Designing a minibinder for a cyanobacterial Hfq-related protein

How do you cover a greasy patch ringed by charges of both signs? This site on an Hfq-related RNA-binding protein from Cyanophyceae offers aromatic and aliphatic side chains on its strands, with acids and bases close by. A binder has to bury the former while accommodating the latter.

The target sequence is: MAEITIAIGNNKGKSSTSNEQMSELDVNLPSTRQTQGSIKDKIEVSIKLLTGDVFVGRIVWQDPECLFFTDANERKTLISRRAIAYIQYQ

The starting design, a helical minibinder of 75 residues, is: PSDEEIERKFREAEEVVKGLPPEDQRLFKRFFKRPYLNAKELGELETFAESIPESLEVLRDLSPKLYEKLKKVFS

All structures here are model-generated, and all effects on binding are predicted from them, not measured. Each step mutates the best design so far, called the reference, and is compared with it.

Step 1 is K71R on binder helix 4, where the lysine has no lasting contact with the target. With this mutation, the predicted verdict is no change, so the start remains the reference. Arginine keeps the charge and likewise finds no partner.

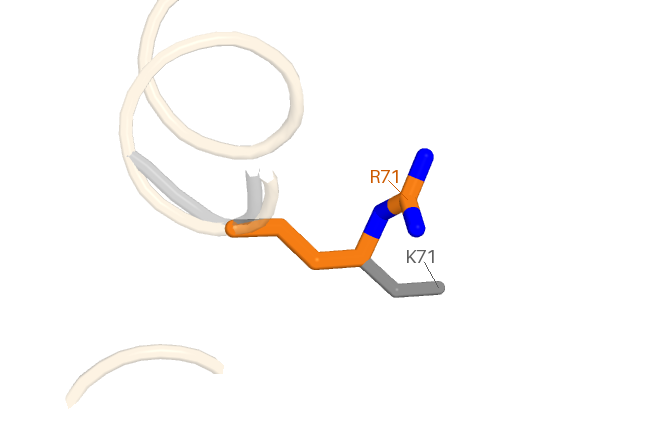
K71R, with the old side chain gray and the new one orange; target residues are blue in these close-ups, though none is near enough to appear here. These views use one predicted model apiece and draw its polar contacts as dashes; the text follows the consensus of the predictions, so the two can differ.

Step 2 is R34Q/E57D. On helix 2, R34 forms salt bridges with target E24 and E65, while E57 on helix 3 pairs with target K76 near target E74. The variant is predicted to bind about as well as the reference and is set aside. Aspartate preserves the bridge to target K76, but glutamine only grazes target Q21, suggesting that the arginine's bridges add little net benefit.

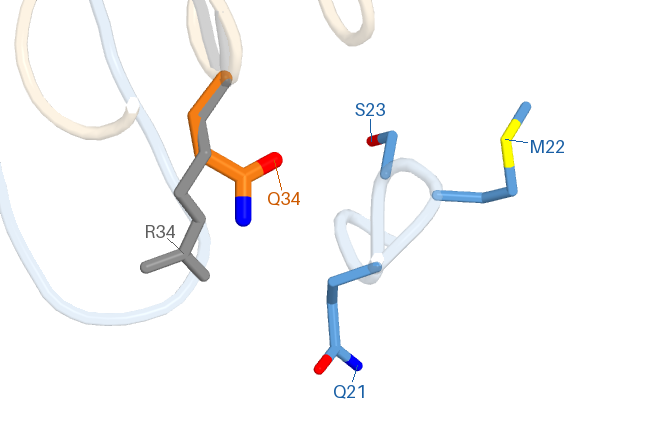
R34Q beside target Q21, M22 and S23.

Step 3, R30S/T47F, changes a helix 2 arginine resting on target L78 and a helix 3 threonine resting on target I39. Due to this pair, the modelled interaction is severely undermined. No reliable bound arrangement emerges. Serine may give up packing, or phenylalanine may crowd the target helix, but this step cannot separate the two.

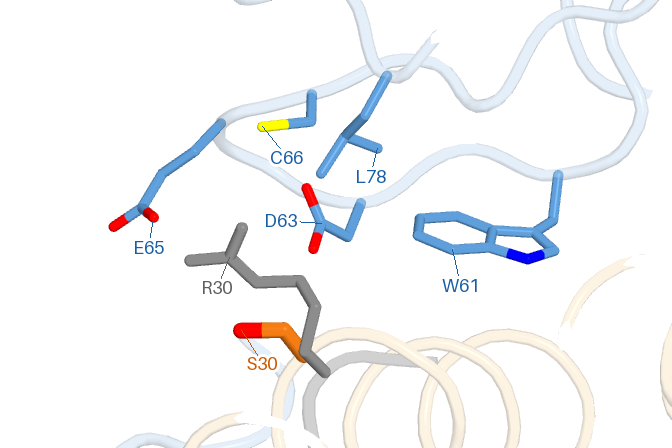
R30S with target W61, E65 and L78.

Step 4 is L42V on helix 2, where leucine lies against target V27 and Q36. Adding it is expected to make binding weaker. Valine touches the same two residues, while binder T47 gains a hydrogen bond to target Q36 and binder E41 approaches the like charge of target E24. The shorter, beta-branched side chain probably fills the space less well, and it is generally less comfortable in a helix.

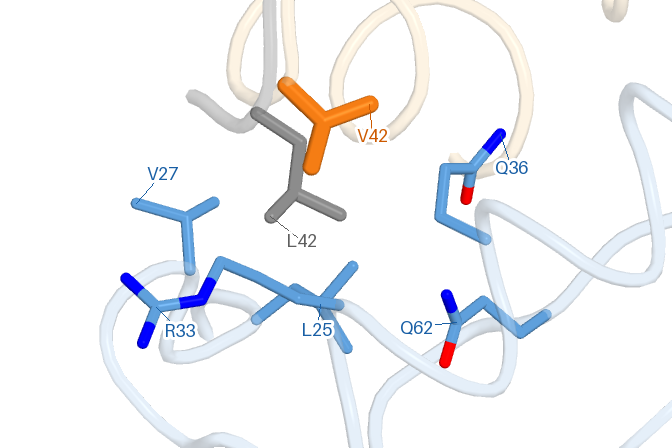
L42V among target L25, V27 and Q36.

Step 5 is K29R, at a helix 2 lysine that just brushes target Q21. In its presence, predicted binding appears unaffected, and the mutation is not kept. Arginine does reach target E20 and forms a salt bridge, but a peripheral ion pair may barely repay the cost of displacing water.

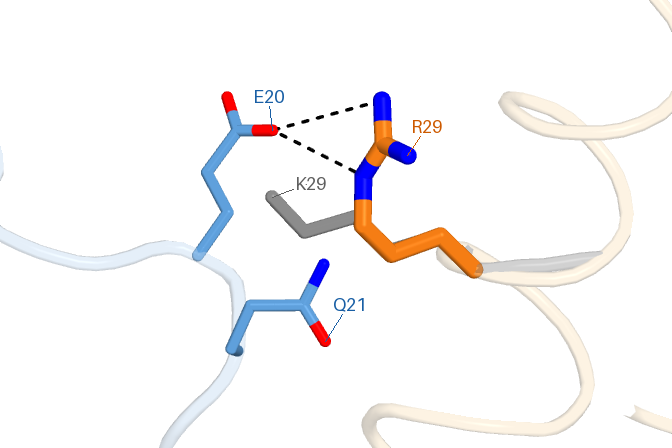
K29R near target E20 and Q21.

Step 6 is N38G/K40N, both on helix 2. N38 touches target L25 and hydrogen-bonds to target S23 and the backbone of target Q62; binder K40 has no regular partner. Here the computed call is that binding is sharply down. The complex is too uncertain to read. Glycine removes the side chain and tends to loosen helices, a plausible cause, though K40N may share the blame.

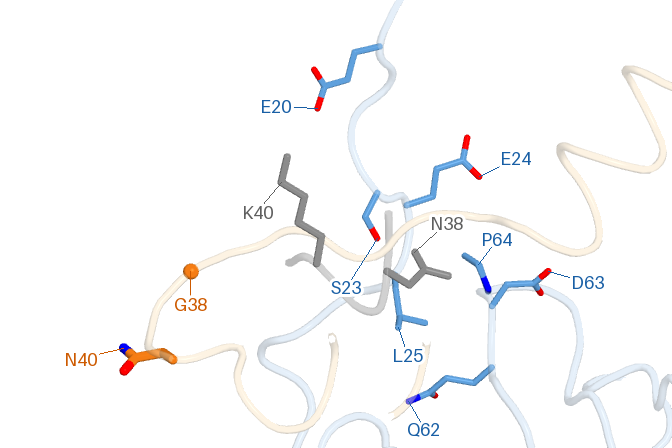
N38G/K40N with target S23, L25, Q62 and D63.

Step 7 is K33L/S51I. K33 on helix 2 makes no consistent contact, and S51 on helix 3 lightly touches target V60 and W61. If both mutations are introduced, the predicted verdict is a large impairment. The binder cannot be placed with confidence. Perhaps isoleucine is too bulky beside the target strand, although its effect is not isolated.

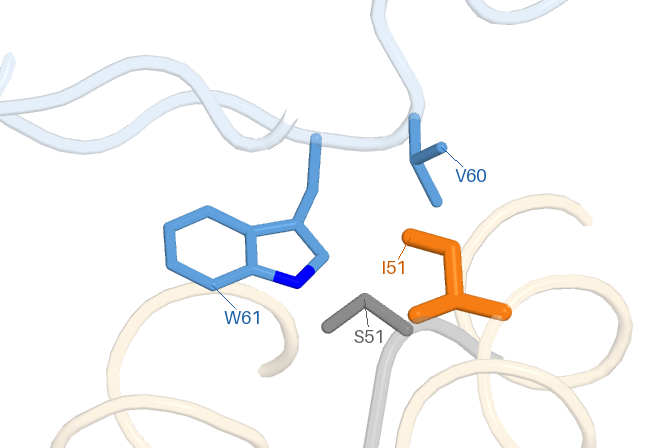
S51I next to target V60 and W61.

Step 8, E41K/L42A, alters neighbours on helix 2. E41 contacts target S23 and V27, and L42 contacts target V27 and Q36. This variant is predicted to be a weaker binder than the reference. There is no trustworthy structure to inspect, but the result fits with L42V: shrinking the leucine seems costly.

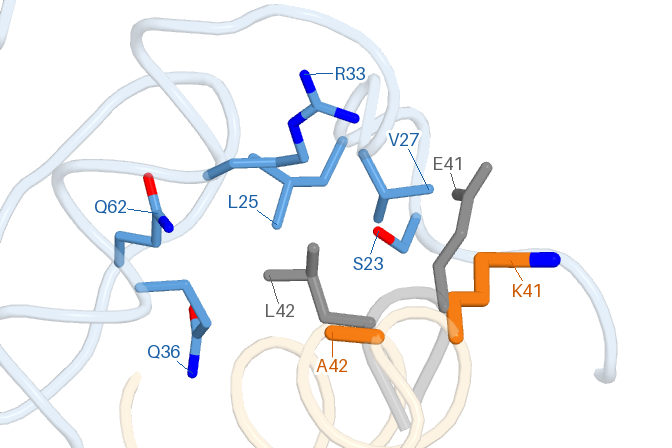
E41K/L42A with target S23, V27 and Q36.

Step 9 is F31W/E54K. F31 on helix 2 sits against target W61 and F68, while E54 on helix 3 touches target V60 and bridges to target R58 and K76. The modelled interaction is essentially undisturbed, and the reference stands. Tryptophan keeps both aromatic partners and adds target L78. Lysine loses the bridges and faces the positive target R58, yet lies along target V60, F68, T70 and K76. Extra packing may offset the poorer charge match.

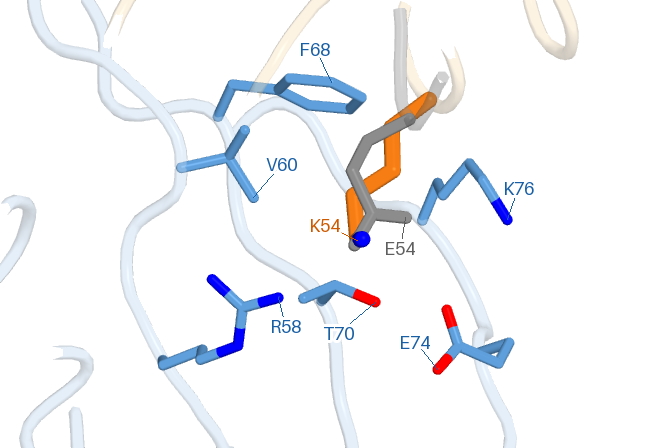
E54K among target R58, V60, F68 and K76.

Step 10 is E54K/E57W, replacing both helix 3 glutamates that pair with target K76. Adding these mutations should weaken predicted binding. Lysine contacts target V60, T70 and K76, and tryptophan contacts target A2 and K76. Neither offers an acid to the target lysine, which may explain the difference from step 9, though F31W is also absent.

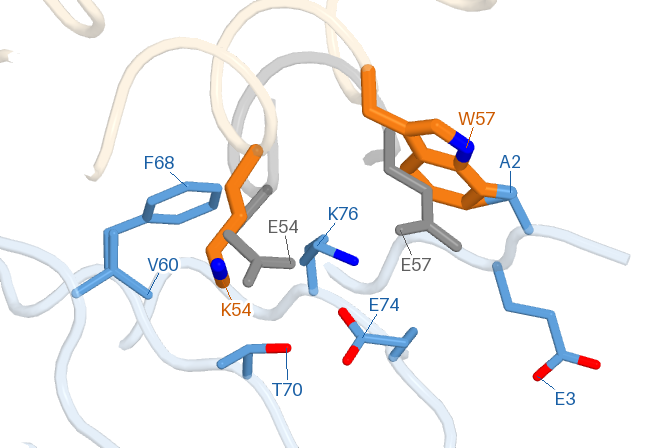
E54K/E57W with target A2, V60, T70 and K76.

Step 11 is L37S/E54W. L37 on helix 2 leans on target Q21, and E54 holds its bridges to target R58 and K76. With the pair present, computed binding appears greatly diminished. No dependable placement is found, so the cause is unclear. An oversized ring at binder position 54 and the loss of a helix-friendly leucine are both candidates.

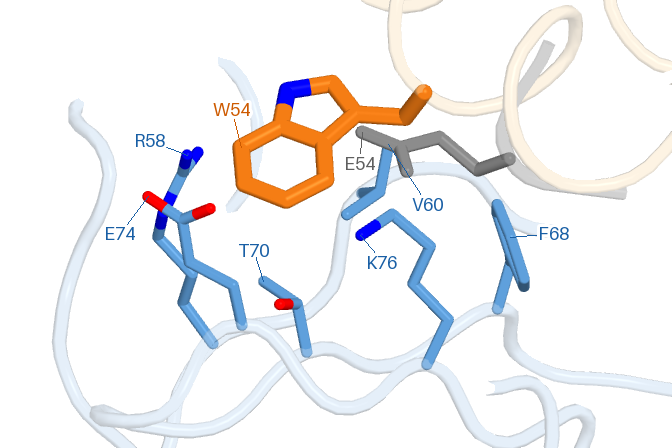
E54W amid target R58, V60 and K76.

Step 12 is L59I, at a helix 3 leucine with no persistent target contact. The predicted call is that binding is up, making this the new reference. Isoleucine also stays off the target. Elsewhere, binder N38 gains a hydrogen bond to the backbone of target L25, and binder E41 moves near target E24. Subtle repacking within the binder is possible, but the contacts do not clearly explain the gain.

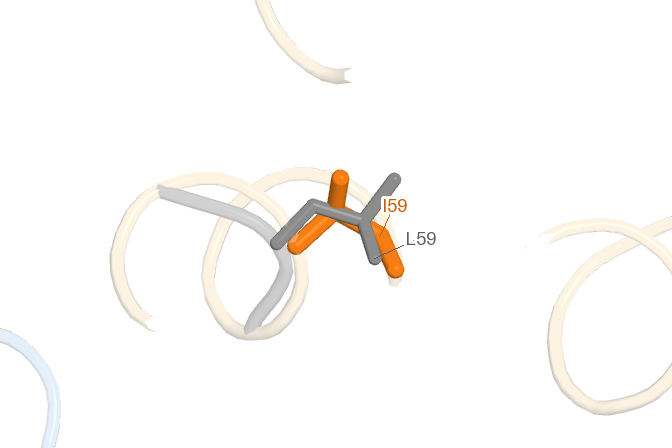
L59I, with no target residue close enough to draw.

Step 13 adds F10M/E41K to the L59I design. F10 on helix 1 does not engage the target, while E41 now touches target V27 and sits near the negative target E24. With these introduced, the predicted verdict is improvement, and both are carried forward. Methionine makes no steady contact. Lysine keeps target V27, forms a salt bridge with target E24 and hydrogen-bonds to the backbone of target L25. Turning repulsion into attraction is a likely reason, though F10M could contribute. In step 8, L42A may have masked such a benefit.

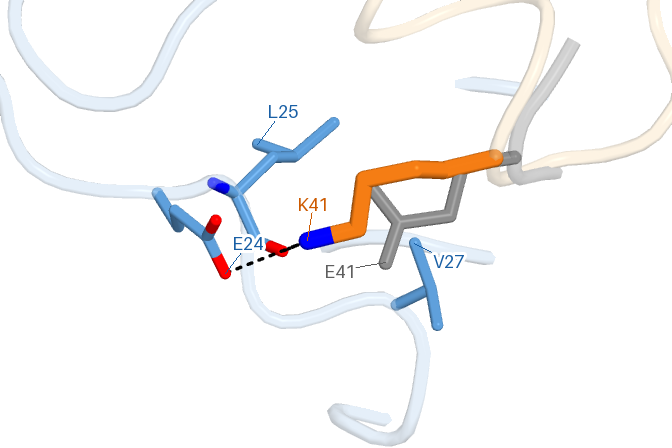
E41K beside target E24, L25 and V27.

Step 14 is T47F alone, at a threonine now nestled against target I39 and K40. The variant is predicted to be a far weaker binder than the reference. It yields no credible complex, echoing step 3, and this time phenylalanine is the only change. There is probably too little room for a ring against the target helix.

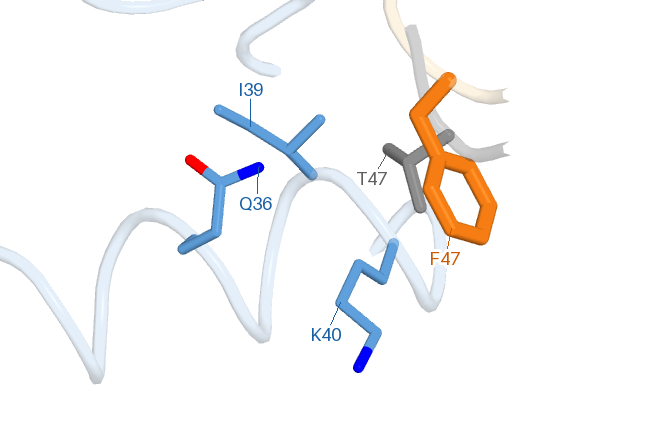
T47F facing target Q36, I39 and K40.

Step 15 is N38T/E54L. N38 touches target L25 and D63 and bonds to the backbone of target Q62. E54 bridges to target R58 and K76 but also lies near the acidic target E74. Due to these mutations, the modelled interaction is reinforced, and both join the reference. Threonine fits against target Q62 and D63, leucine covers target V60 and K76, and binder R34 gains contact with target D63. Modest nonpolar packing may be worth more here than polar bonds that compete with water, but neither mutation can be credited alone.

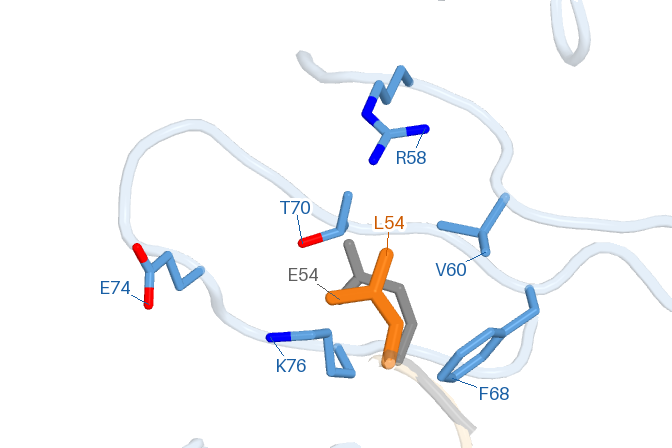
E54L with target R58, V60, E74 and K76.

Step 16 is T38Y/L54K, replacing the threonine on target Q62 and D63 and the leucine on target V60 and K76. Adding this pair is expected to make binding weaker, so it is dropped. Tyrosine reaches further, to target V27, T32 and P64, and lysine pairs with target E74 while sitting near the like charge of target R58. Crowding or repulsion may outweigh the added contacts.

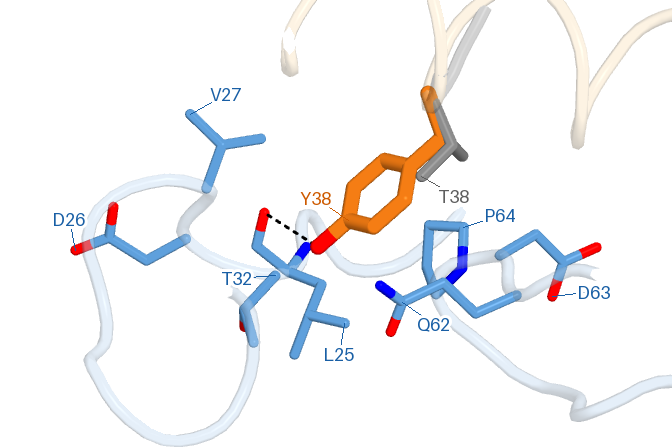
T38Y among target V27, T32, Q62, D63 and P64.

The best design comes from step 15 and carries F10M/N38T/E41K/E54L/L59I. It is predicted to bind far better than the start, with a confidently modelled interface.

Its sequence is: PSDEEIERKMREAEEVVKGLPPEDQRLFKRFFKRPYLTAKKLGELETFAESIPLSLEVIRDLSPKLYEKLKKVFS

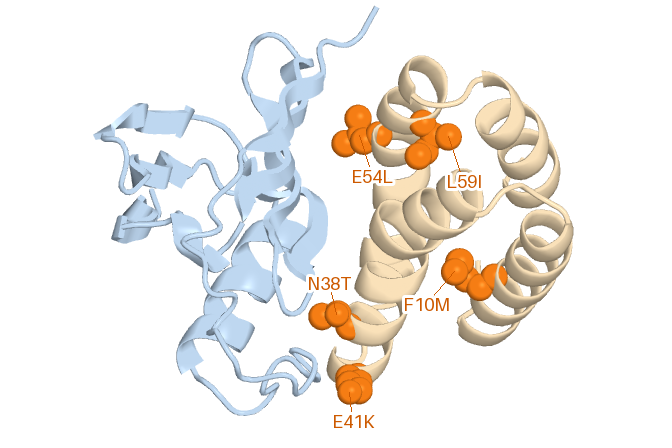
The final complex, with the target pale blue, the binder pale orange and the side chains changed from the start as orange spheres.

The predictions favor a binder whose helices 2 and 3 cover the target's nonpolar strand surface. An aromatic at binder position 31 meets target W61 and F68, supported by binder P35, S55 and V58. On the binder, they favor leucine at 42 and a compact residue such as threonine at 47, along with threonine at 38 and leucine at 54 as a pair. Isoleucine at 59 seems to help indirectly. Around the rim, the favored design sets a lysine at 41, introduced with methionine at 10, against target E24, and keeps an acid at 57 for target K76.

The predictions argue against a large ring at binder position 47 or a smaller side chain at 42. With less certainty, because these came in pairs, they disfavor glycine or tyrosine at 38, isoleucine at 51 and tryptophan at 54 or 57. An extra salt bridge at the edge is no guarantee of a predicted gain, and side chains sized to their space appear to matter more.